Biochemist: A lone phenylalanine sits among histidines, arginines and aspartates at this site on a DUF2188 domain-containing protein from Brevundimonas sp. The binder is an antibody Fv, numbered sequentially along each chain.

Target: MITSGRHVISGLRGGWRVRMTGAHKATRVFPTREEAIAFARAETRREGGDLFIHNDDGTVDDVRTYERRVG

Starting design: VH: EVQLQQSGTVLARPGTSVKMSCKASGYTFTNYYMHWVKQRPGQGLEWIGSIRPYDGKTNYKQKFKGKAKLTAVTSASTAYMEVNSLTNEDSAVYYCTRDDDLGVLEYWGQGTLVTVSA VL: DIQMTQTTSSLSASLGDRVTIGCRASQDLRGVLNWYQQKPDGAVRLLIYYSNNLQSGVPSRFSGSGSGTHFSLTISNLEQEDIGTYFCHQNLNSPLTFGSGTKLEIK

How are edits judged?

Structural biologist: Every structure is computed, and every effect reflects how a model rates the predicted interface, with nothing measured. Each mutant is built on and compared with the reference, the best design so far.

Biochemist: What do heavy-chain Y33E and light-chain N53D do?

Structural biologist: They are predicted to be severely damaging. Heavy-chain Y33 lies against target D56 and D57 and hydrogen-bonds to the D56 backbone, while light-chain N53 grazes target T21. The mutant cannot be placed reliably, but glutamate beside two aspartates suggests repulsion.

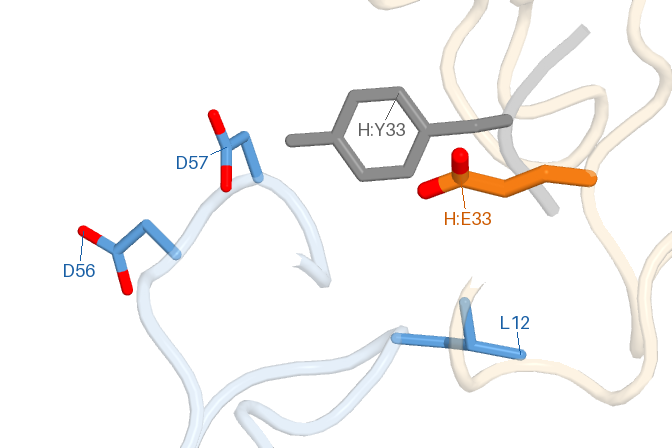
Heavy-chain Y33E near target L12, D56 and D57, with the old side chain gray, the new orange and target residues blue. Each close-up shows one of several predicted models, with close polar atoms joined by dashes; the discussion ignores those that don't recur across predictions.

Biochemist: And light-chain Y50E with N91S?

Structural biologist: Heavy damage is predicted, with no dependable pose. Light-chain Y50 rests on target H7 and F52, whereas N91 only brushes the target's G58 to V60 loop. A carboxylate probably suits those rings poorly, though neither edit is isolated.

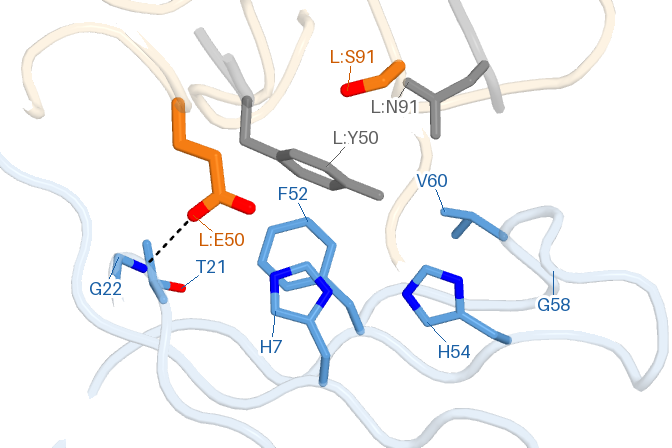
Light-chain Y50E and N91S near target H7, F52, G58 and V60.

Biochemist: Heavy-chain D100Q with light-chain V32Y?

Structural biologist: That pair is predicted to be damaging. The heavy-chain D100 backbone hydrogen-bonds to target R19, and light-chain V32 fits against target F52 and V60. Tyrosine may crowd that spot, but the mutant's placement is uncertain.

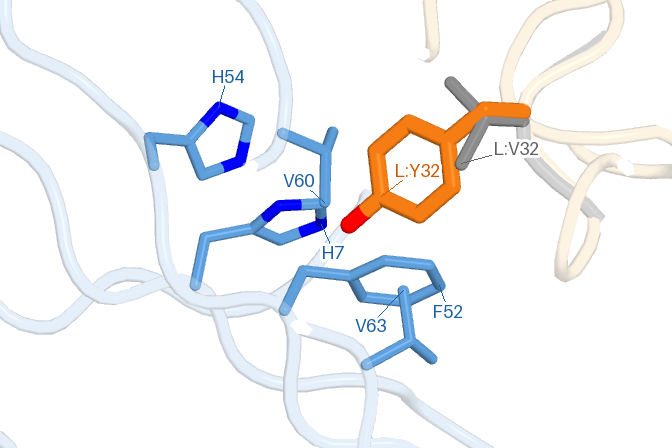
Light-chain V32Y, laid onto the reference pose, near target F52 and V60.

Biochemist: Heavy-chain N31I with light-chain Y50S?

Structural biologist: The prediction is strongly damaging, without a trustworthy pose. Heavy-chain N31 hardly reaches target L12 and R13, so the likelier cost is removing the light-chain ring from target H7 and F52.

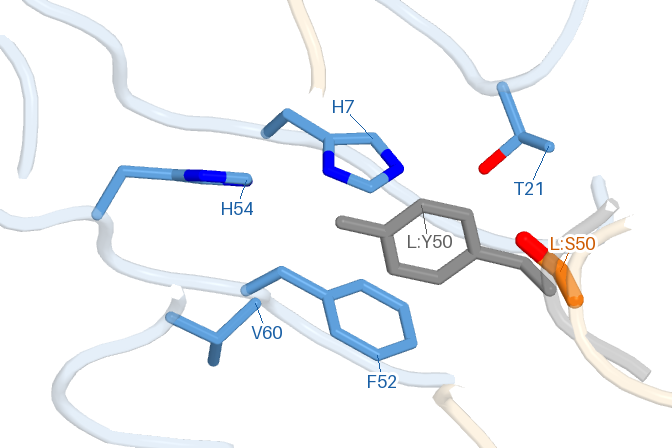
Light-chain Y50S near target H7, T21 and F52.

Biochemist: What about heavy-chain N31D?

Structural biologist: It is predicted to be advantageous and becomes the reference. Aspartate keeps asparagine's size but adds a negative charge, turning a glancing CDR-H1 contact into a salt bridge with target R13.

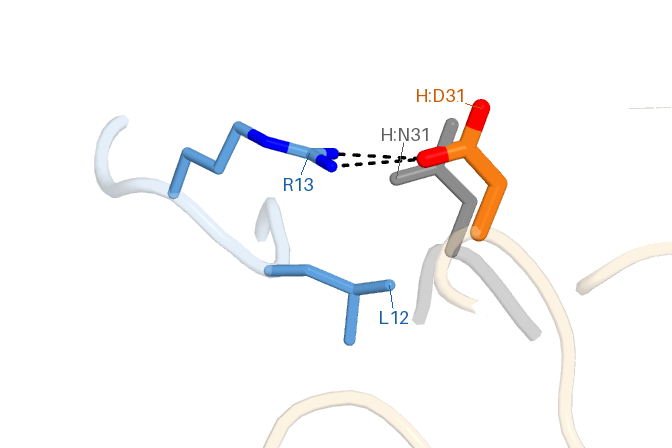
Heavy-chain N31D beside target L12 and R13.

Biochemist: Heavy-chain D101E with light-chain Y50L?

Structural biologist: Together they are predicted to be very damaging. In the starting model, heavy-chain D101 pairs with target R17 and R19; light-chain Y50 now covers target H7, T21 and F52. A longer acid might misalign the charges, and leucine lacks a flat face, but no reliable pose settles it.

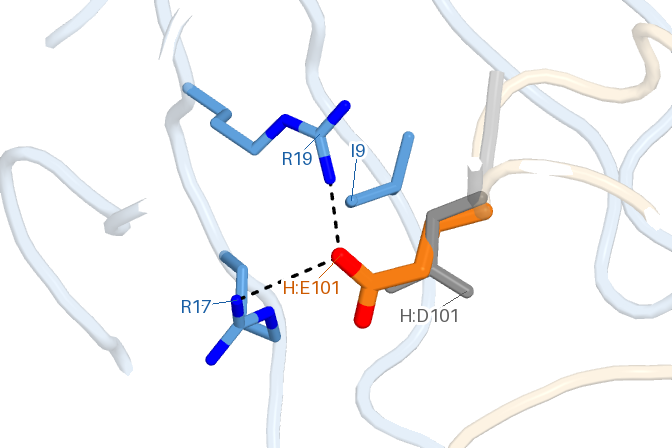
Heavy-chain D101E near target I9, R17 and R19.

Biochemist: Light-chain N53Y and L92Y?

Structural biologist: An advantage is predicted, and both join the reference. Where light-chain N53 skims the surface, tyrosine lies against target I2, T21 and G22. Light-chain position 92 keeps its packing and backbone hydrogen bond with target V60, so the broader CDR-L2 contact seems the likelier contributor. Elsewhere, light-chain R30 shifts its hydrogen bond from target V63 to T65, and heavy-chain L102 leaves target H54.

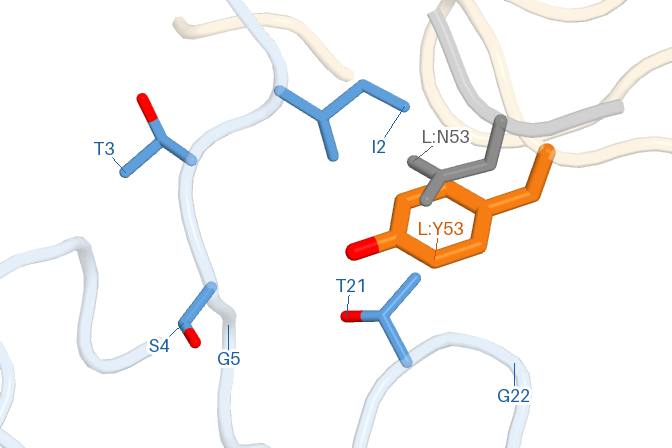
Light-chain N53Y near target I2, T21 and G22.

Biochemist: Heavy-chain Y54K with light-chain Y50H?

Structural biologist: This mutant is predicted to be damaging. The lysine trades packing against target L12 for a hydrogen bond to its backbone. The histidine retains target T21 and F52 but loses H7, perhaps because its ring is smaller. Other contacts shift too, with heavy-chain D101 losing target R17, so blame is unclear.

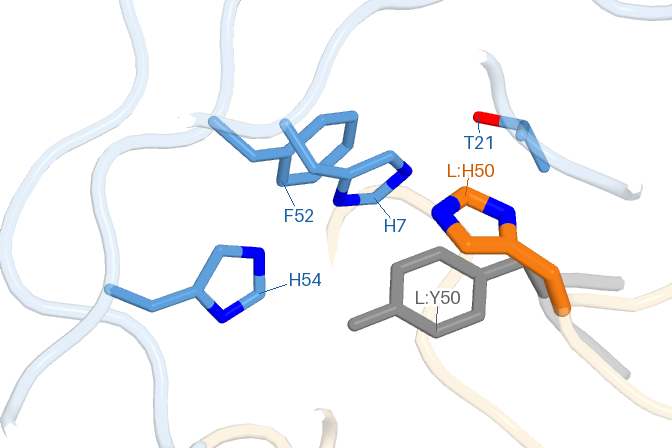
Light-chain Y50H near target H7, T21 and F52.

Biochemist: Heavy-chain R52E with light-chain Y92F?

Structural biologist: The predicted damage is large. Phenylalanine preserves both contacts with target V60, but glutamate scarcely reaches target L12, which the arginine leans on. Reversing the charge near the target's acidic loop may also cost something.

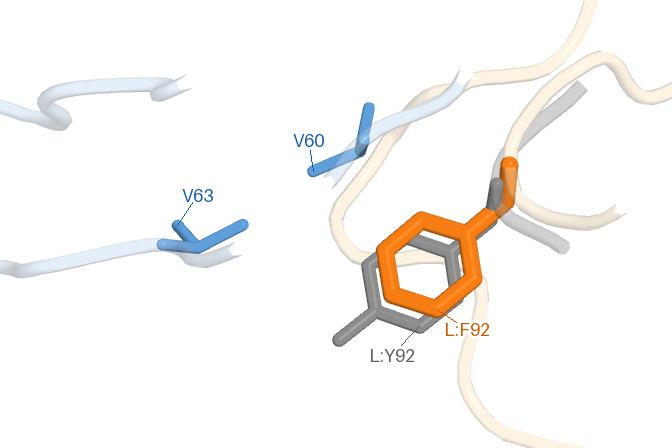
Light-chain Y92F beside target V60 and V63.

Biochemist: Heavy-chain L102F with light-chain Y92D?

Structural biologist: These are predicted to be highly damaging, leaving the pose unresolved. Heavy-chain L102 nestles among target H7, I9 and R19, where phenylalanine may be too bulky. The aspartate would put a charge against hydrophobic target V60.

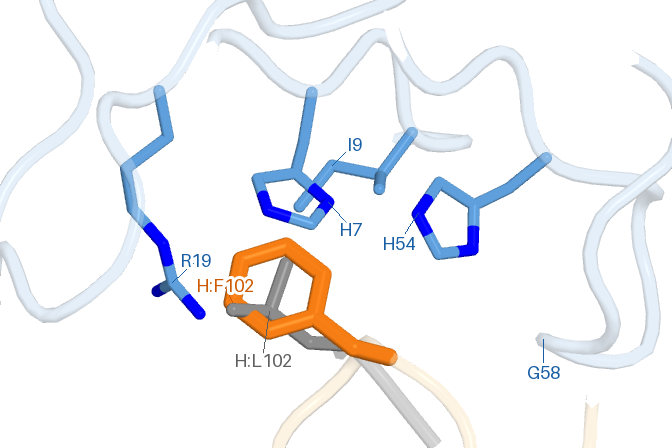
Heavy-chain L102F near target H7, I9 and R19.

Biochemist: Heavy-chain R52Y with light-chain N91F?

Structural biologist: Severe damage is predicted. The tyrosine still meets target L12, and the phenylalanine makes fuller contact with target G58 and T59, so local packing doesn't explain it. Heavy-chain Y33 and Y54 lose target D57 and L12 respectively, possibly reflecting a shifted fit.

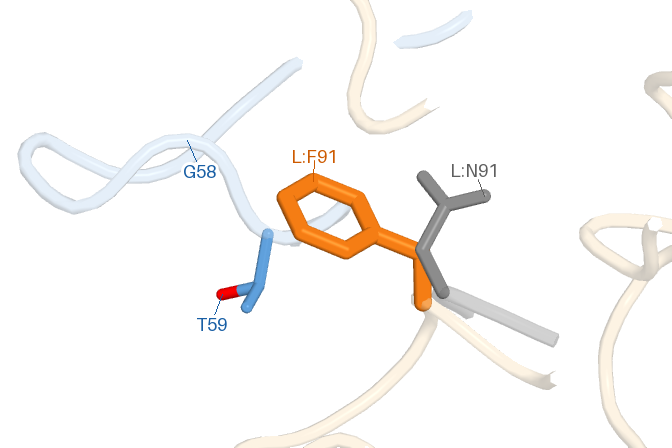
Light-chain N91F beside target G58 and T59.

Biochemist: Heavy-chain R52I with light-chain Y50R?

Structural biologist: They are predicted to be strongly damaging, and no convincing pose emerges. Isoleucine shortens the side chain reaching target L12, while a flexible cation probably substitutes poorly for the ring against target H7, T21 and F52.

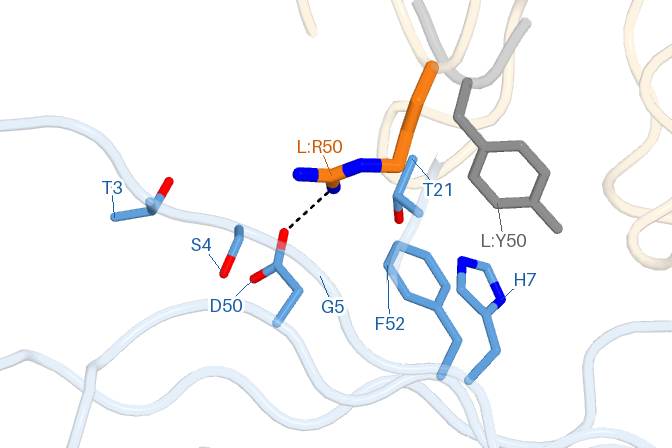
Light-chain Y50R near target H7, T21, D50 and F52.

Biochemist: What does light-chain N91H do?

Structural biologist: It is predicted to be tolerated, and the reference stands. Like asparagine, histidine only skims target G58, T59 and V60.

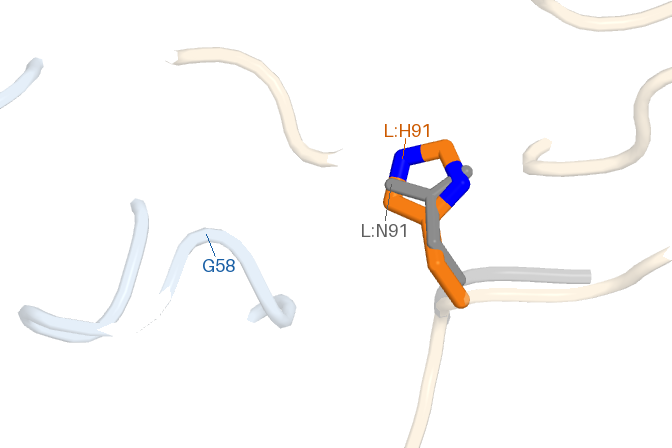
Light-chain N91H beside target G58.

Biochemist: And heavy-chain Y33I?

Structural biologist: The prediction is essentially neutral, so it isn't kept. Isoleucine holds target D57 but loses D56, while heavy-chain D101 picks up target I9. An aromatic ring appears dispensable here.

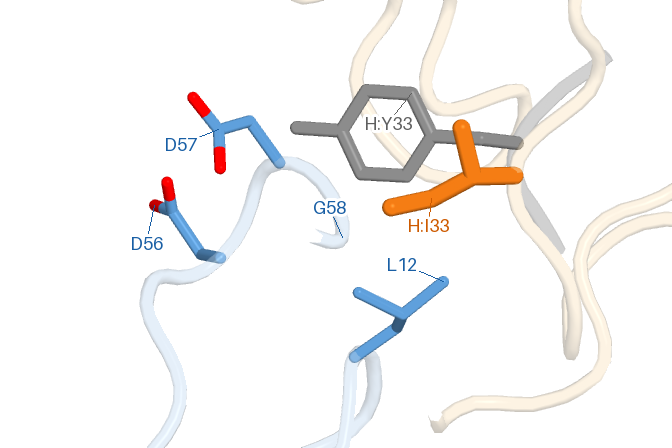
Heavy-chain Y33I near target L12, D56 and D57.

Biochemist: Heavy-chain P53I and Y54R?

Structural biologist: The pair is predicted to be tolerated, without displacing the reference. Heavy-chain position 53 makes no consistent contact either way, and arginine loosens the contact with target L12, suggesting the tyrosine's packing is not essential.

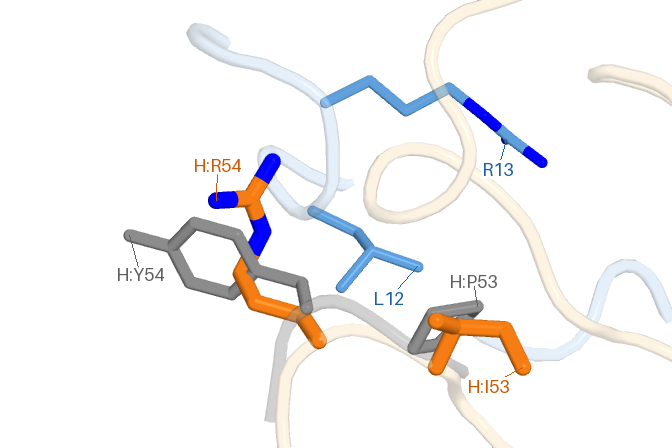
Heavy-chain P53I and Y54R near target L12 and R13.

Biochemist: Heavy-chain Y33W and E106Y?

Structural biologist: This combination is predicted to be advantageous, and both edits stay. Tryptophan keeps the packing against target D56 and D57 and restores a hydrogen bond to the D56 backbone. Heavy-chain D101 regains its salt bridge with target R19 as heavy-chain D100 loses its bond there. Heavy-chain position 106 has no consistent contact before or after, but an indirect contribution remains possible.

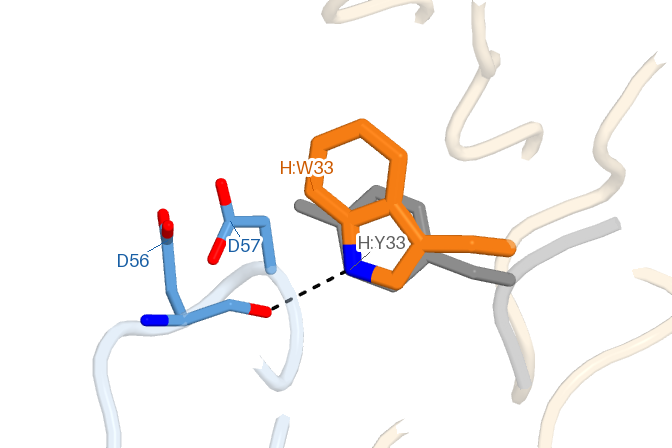
Heavy-chain Y33W beside target D56 and D57.

Biochemist: Which design comes out best?

Structural biologist: The one carrying heavy-chain N31D, Y33W and E106Y with light-chain N53Y and L92Y. It is predicted to be far better than the start, with a confidently modelled interface.

Final design: VH: EVQLQQSGTVLARPGTSVKMSCKASGYTFTDYWMHWVKQRPGQGLEWIGSIRPYDGKTNYKQKFKGKAKLTAVTSASTAYMEVNSLTNEDSAVYYCTRDDDLGVLYYWGQGTLVTVSA VL: DIQMTQTTSSLSASLGDRVTIGCRASQDLRGVLNWYQQKPDGAVRLLIYYSNYLQSGVPSRFSGSGSGTHFSLTISNLEQEDIGTYFCHQNYNSPLTFGSGTKLEIK

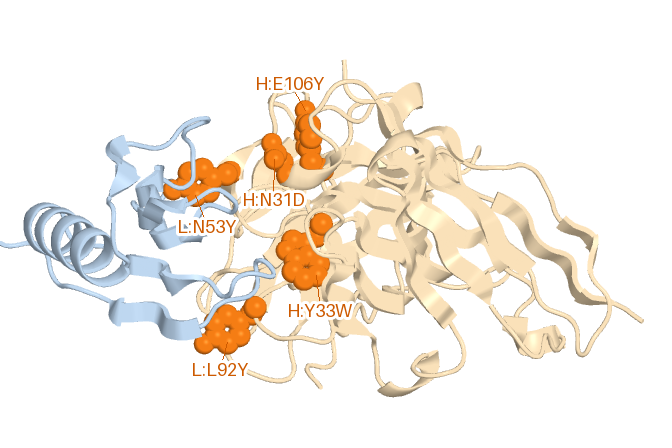
The final complex, with the target pale blue, the binder pale orange and side chains that differ from the start as orange spheres.

Biochemist: So what does this target want?

Structural biologist: The predictions favor acids facing its arginines: heavy-chain D31 at target R13, the only gain traced to a single edit, and heavy-chain D101 at target R17 and R19. Around target D56, the best model has heavy-chain W33 packing and hydrogen-bonding, with salt bridges from heavy-chain R52 and K57.

They also favor light-chain tyrosines: Y50 over target H7, T21 and F52, and Y53 against target I2, T21 and G22. Light-chain position 92 pairs its backbone with target V60 and offers it a hydrophobic surface. Modest aliphatic side chains suit light-chain position 32 and heavy-chain position 102.

They disfavor aromatic bulk at those last two positions, acids at heavy-chain 33 or light-chain 92, and replacing light-chain Y50 or heavy-chain R52. Each of those cautions is inferred from paired edits.